Target, the bacterial UPF0235 protein A2W34_04650: MGRLRLHVTPGAREEGIAGWRGESLRLKVRERPQKGRANEAVIRLLARRLGIPRASIGIVHGAGSRDKLVEVEGFSDEELRSGLGPAAH

Starting nanobody: QVQLQESGGGLVQAGGSLRLSCAASGSISRIYVVGWYRQAPGKQRELLASIFESGLTKYADSVKDRFTISRDNAKNTVYLQINSLKPEDTAVYYCNSNIAVPGEGEYSYWGQGTQVTVSS

The site spans helical target residues Arg48, Arg49, Leu50, Glu79, Ser82 and Gly83, and loop residues including Gly74, Phe75 and Gly85 to Ala88. Numbering is sequential, without an antibody scheme. All structures and binding changes here are computed predictions, not observations. Each mutant is compared with the baseline, the best design so far, and every replacement is in the binder.

Q: Gly105, in CDR3, has no steady target contact. True or false: Gly105Pro would favor binding.

A: False; predicted binding is about the same. Proline finds no steady partner either, and binder Leu56 loses touch with target Ser82. Stiffening this spot seems to offer little.

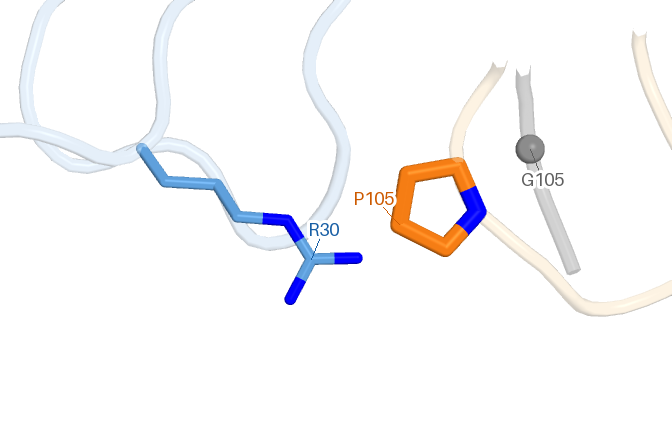
Gly105Pro near target Arg30, with the old residue gray, the new one orange and the target blue. In every panel, a dashed line is a polar contact in that particular model; the text follows the consensus of the predictions, so the two can differ.

Q: Glu106, in CDR3, packs against target Arg49 and forms a salt bridge with it. Does Glu106Gln make the association less stable?

A: Yes, the modelled association is less stable. Glutamine hydrogen-bonds to Arg49, while binder Tyr32 loses its own bond there. A neutral amide is probably a poor substitute for the opposite charge.

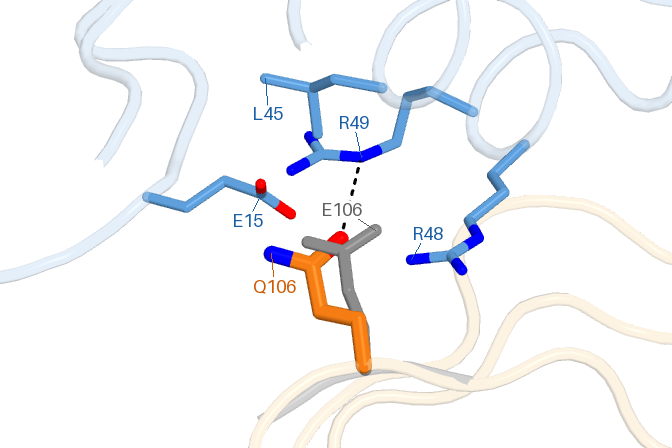
Glu106Gln with target Glu15, Leu45, Arg48 and Arg49.

Q: Glu53, in CDR2, rests on target Ala87, and Tyr107, in CDR3, grazes target Arg48. What is the net effect of Glu53Leu+Tyr107Arg?

A: Essentially none is predicted. Leucine rests on target Pro86 instead, and arginine only grazes Arg48, so neither appears to add much.

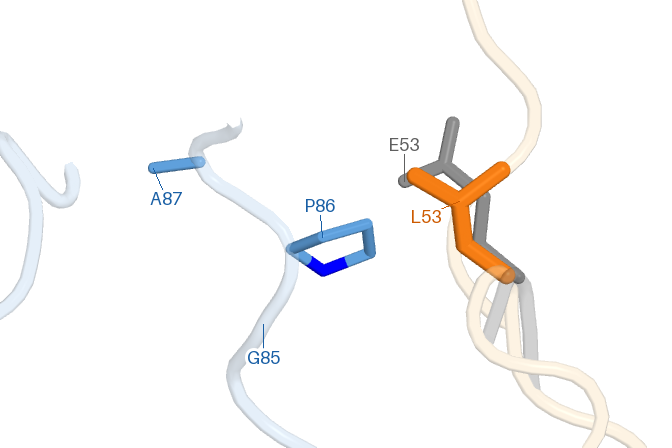
Glu53Leu with target Gly85, Pro86 and Ala87.

Q: Tyr32, in CDR1, packs against and hydrogen-bonds to target Arg49. True or false: Tyr32Arg would favor binding.

A: False; predicted binding is far worse, and the mutant has no reliable placement on the target. Removing the ring and setting a positive charge beside Arg49 is a plausible cause.

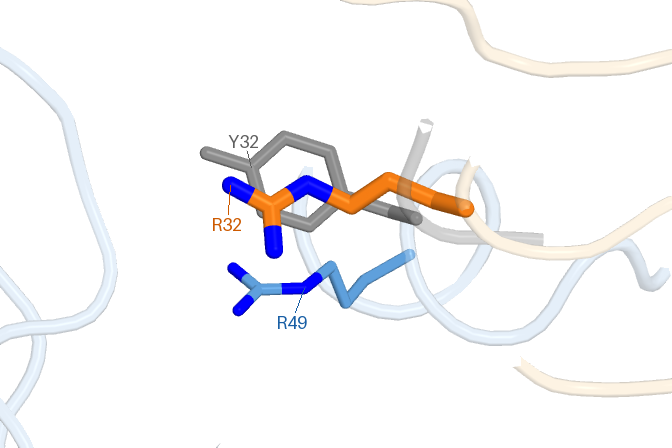
Tyr32Arg with target Arg49.

Q: Phe52, in CDR2, lies against target Leu50, Phe75 and Gly83. Does Phe52His make the association less stable?

A: Yes, it is predicted to be less stable. Histidine keeps Leu50 and Phe75 but misses Gly83. Binder Val33 gains target Gly51, but binder residues 53, 54 and 56 lose contacts. The smaller, more polar ring probably fills this hydrophobic patch less well.

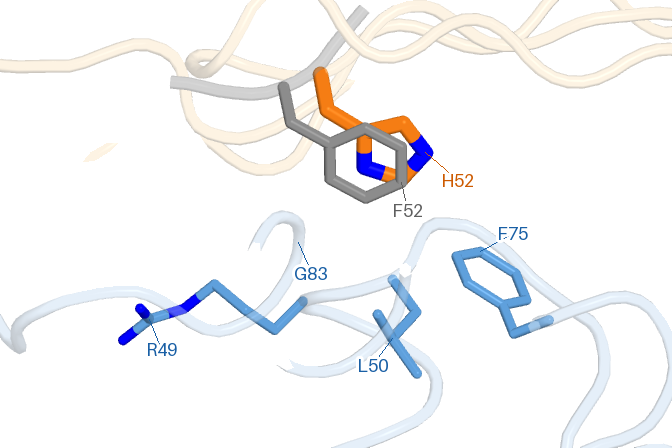
Phe52His with target Arg49, Leu50, Phe75 and Gly83.

Q: Lys58, in CDR2, forms a salt bridge with target Glu79, hydrogen-bonds to the target's Gly74 backbone and packs on its Phe75. What is the net effect of Lys58Tyr?

A: A large predicted loss, with no dependable model of the complex. Tyrosine cannot supply the charged tip that apparently anchors this spot.

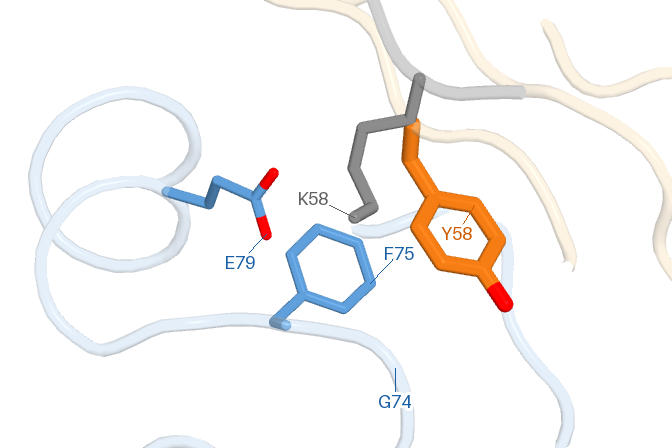
Lys58Tyr with target Gly74, Phe75 and Glu79.

Q: Phe52 contacts target Leu50, Phe75 and Gly83. True or false: Phe52Trp would favor binding.

A: True, as modelled, and this mutant becomes the baseline. Tryptophan keeps those contacts and hydrogen-bonds to the target's Arg49 backbone, while binder Glu53 gains a backbone-to-backbone bond with target Ala88. Indole likely suits the patch by combining a broad hydrophobic face with an NH donor.

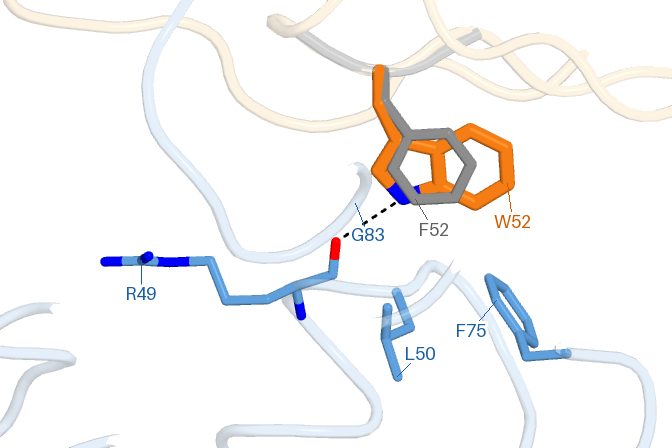
Phe52Trp with target Arg49, Leu50, Phe75 and Gly83.

Q: Tyr32 packs on and hydrogen-bonds to target Arg49; Glu53 touches target Ala87 and bonds to the Ala88 backbone. Does Tyr32Asp+Glu53Val make the association less stable?

A: Yes, much less stable by prediction. Valine preserves the contacts at 53. Aspartate forms a salt bridge with Arg49, but binder Glu106 loses its own, binder Arg30 sits near Arg49's like charge, and binder Leu56 and Lys58 lose some packing. The acids may compete, though neither replacement is tested alone.

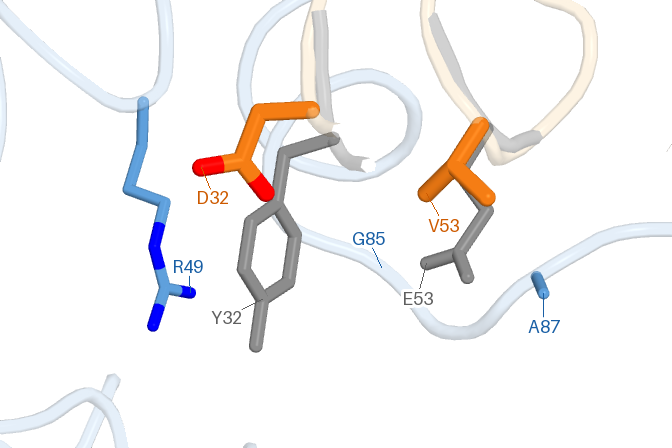
Tyr32Asp+Glu53Val with target Arg49, Gly85 and Ala87.

Q: Lys58 engages target Gly74, Phe75 and Glu79. What is the net effect of Lys58Leu?

A: A large computed loss, again without a trustworthy binding pose. Aromatic and aliphatic substitutes both fare badly, suggesting that lysine's charge and hydrogen bonding matter more than packing alone.

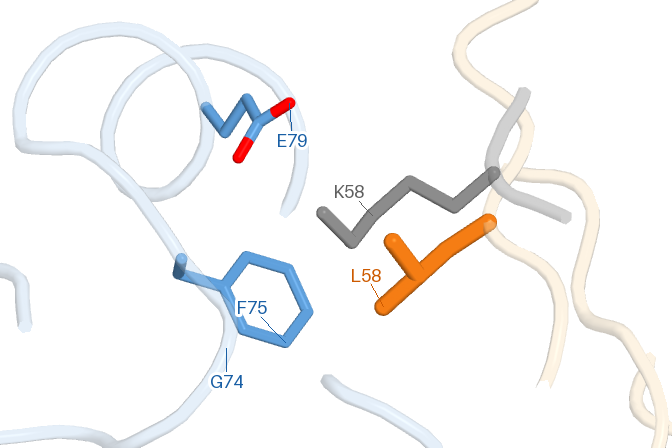
Lys58Leu with target Gly74, Phe75 and Glu79.

Q: Ser108, in CDR3, makes no lasting target contact. True or false: Ser108Ile would favor binding.

A: True in the prediction, and it joins Trp52 in the baseline. Isoleucine packs against target Arg48, although binder Glu53 loses its bond to target Ala88. Arginine's hydrocarbon stem probably offers a useful nonpolar surface.

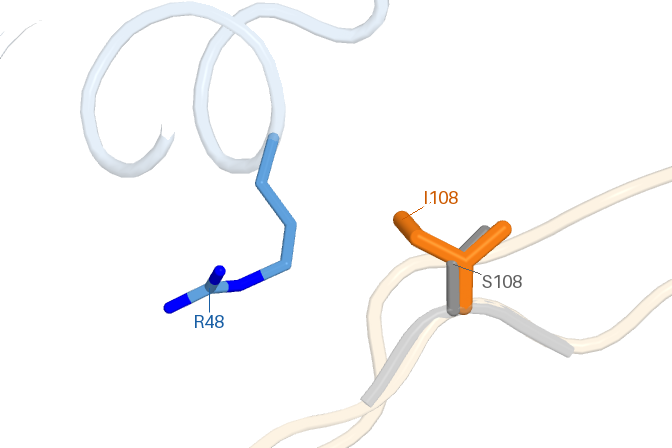
Ser108Ile with target Arg48.

Q: Ser54, in CDR2, hydrogen-bonds to the side chain and backbone of target Ser82, and Ile108 leans on target Arg48. Does Ser54Gln+Ile108Tyr make the association less stable?

A: Yes, predicted stability falls sharply. Glutamine packs on target Ser82, Gly85 and Pro86 and bonds to the Gly85 backbone, but the Ser82 bonds go, as does binder Leu56's contact there. Tyrosine still meets Arg48. The lost bonds may explain the result, but either replacement could be responsible.

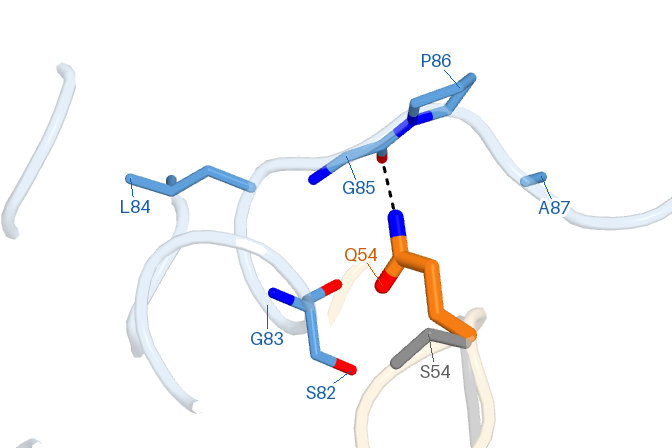
Ser54Gln with target residues Ser82 through Ala87.

Q: Leu56, in CDR2, packs on target Glu79 and Ser82, while Glu106 now packs on and forms salt bridges with target Arg48 and Arg49. What is the net effect of Leu56Phe+Glu106Asp?

A: A predicted net gain, and both enter the baseline. Phenylalanine additionally covers target Gly83, and aspartate keeps both bridges despite lying near target Glu15's like charge. Binder Glu53 regains its bond to target Ala88, binder Ser54 trades a Ser82 side-chain bond for packing on target Gly85, and binder Asn98 shifts its hydrogen bond from the Arg48 backbone to Arg49. Credit cannot be divided between the replacements.

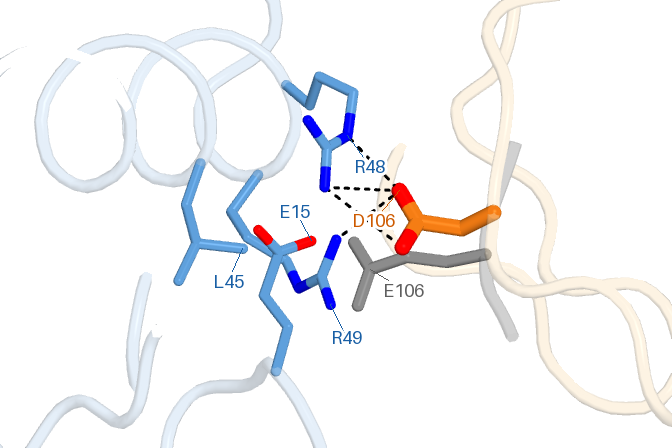
Glu106Asp with target Glu15, Leu45, Arg48 and Arg49.

Q: Ser54 bonds to the target's Ser82 backbone and touches its Gly85. True or false: Ser54Gly would favor binding.

A: False; expected binding is far weaker. Glycine hardly reaches Ser82, and binder Glu53 loses target Ala87 and Ala88. Serine's small polar side chain probably holds this part of CDR2 in place.

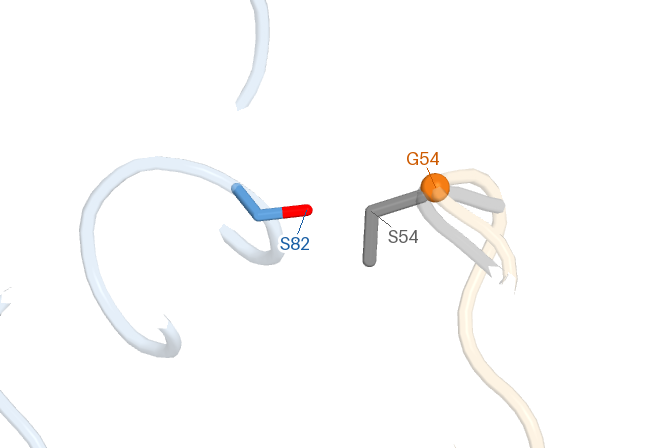
Ser54Gly with target Ser82, the old binder laid onto the new pose.

Q: Ile108 packs against target Arg48. Does Ile108Val make the association less stable?

A: No, computed stability is about the same, and the baseline keeps isoleucine. Valine also reaches Arg48, so the smaller branched side chain seems sufficient.

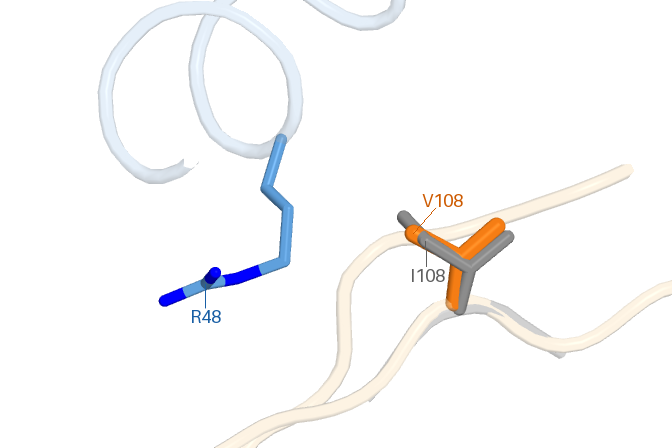
Ile108Val with target Arg48.

Q: Asn98, in CDR3, packs on target Arg48 and hydrogen-bonds to target Arg49. What is the net effect of Asn98Gln?

A: A large predicted loss. Glutamine keeps the packing but not the bond, and binder Asp106 loses its Arg48 salt bridge while leaving target Glu15. The extra methylene probably misplaces the amide and disturbs the neighboring charge pairing.

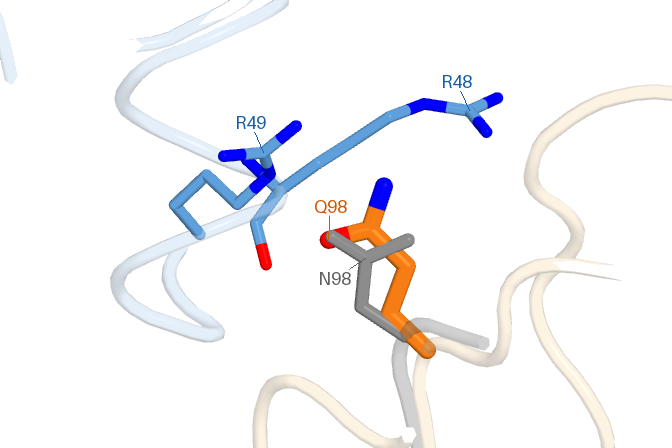
Asn98Gln with target Arg48 and Arg49.

Q: Tyr32 packs on and bonds to target Arg49, and Asp106 bridges target Arg48 and Arg49. True or false: Tyr32Leu+Asp106Asn would favor binding.

A: False; modelled binding is far worse. Leucine only packs on Arg49, and asparagine merely brushes Arg48. Binder Asn98 loses its bond to Arg49, and binder Arg30 lies near that like charge. Stripping polar partners from the arginines is the likely cost, though each replacement's share is unknown.

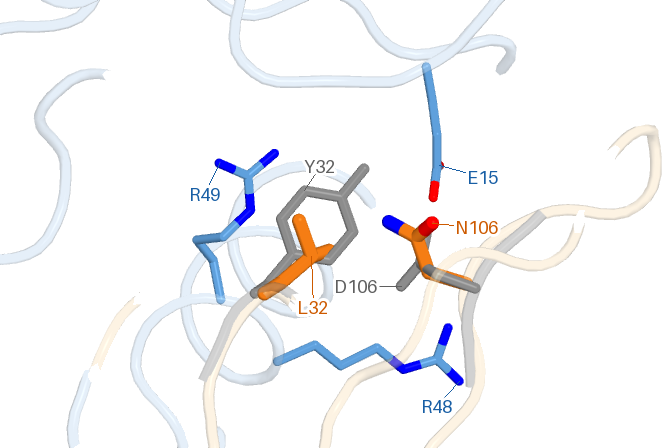
Tyr32Leu+Asp106Asn with target Glu15, Arg48 and Arg49.

Q: Phe56 covers target Glu79, Ser82 and Gly83. Does Phe56His make the association less stable?

A: Yes, predicted stability declines. Histidine touches only Ser82, suggesting that a small polar ring covers this helix poorly.

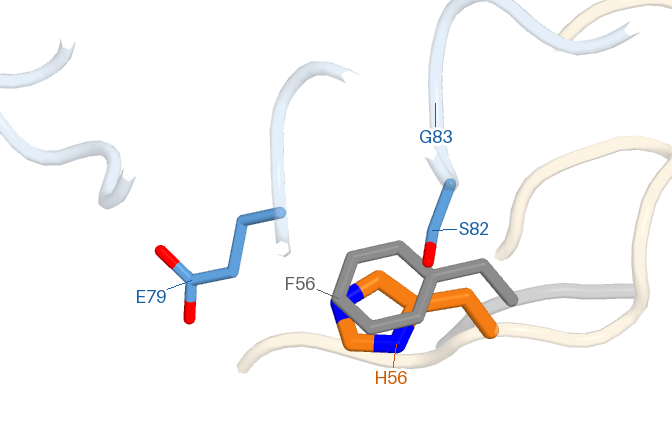
Phe56His with target Glu79, Ser82 and Gly83.

The best design is Phe52Trp+Leu56Phe+Glu106Asp+Ser108Ile, with a confidently modelled interface and predicted binding far better than the start.

Its sequence: QVQLQESGGGLVQAGGSLRLSCAASGSISRIYVVGWYRQAPGKQRELLASIWESGFTKYADSVKDRFTISRDNAKNTVYLQINSLKPEDTAVYYCNSNIAVPGEGDYIYWGQGTQVTVSS

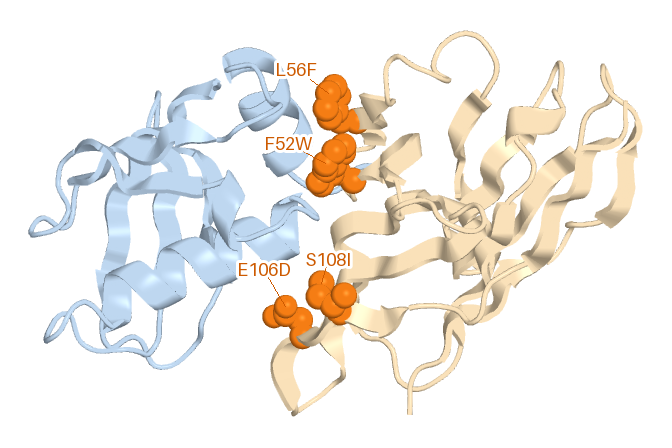
The whole final complex, target pale blue and binder pale orange, with side chains that differ from the start as orange spheres.

Around target Arg48 and Arg49, the predictions favor a binder with tyrosine at 32, asparagine at 98, an acid at 106, and isoleucine or valine at 108. On the adjoining surface, they favor tryptophan at 52 over target Leu50 and Phe75, serine at 54 against target Ser82, a hydrophobic side chain such as phenylalanine at 56, and lysine at 58 facing target Glu79. They disfavor removing the charge at 58 or 106, a positive charge at 32, histidine at 52 or 56, glycine at 54, and a longer amide at 98.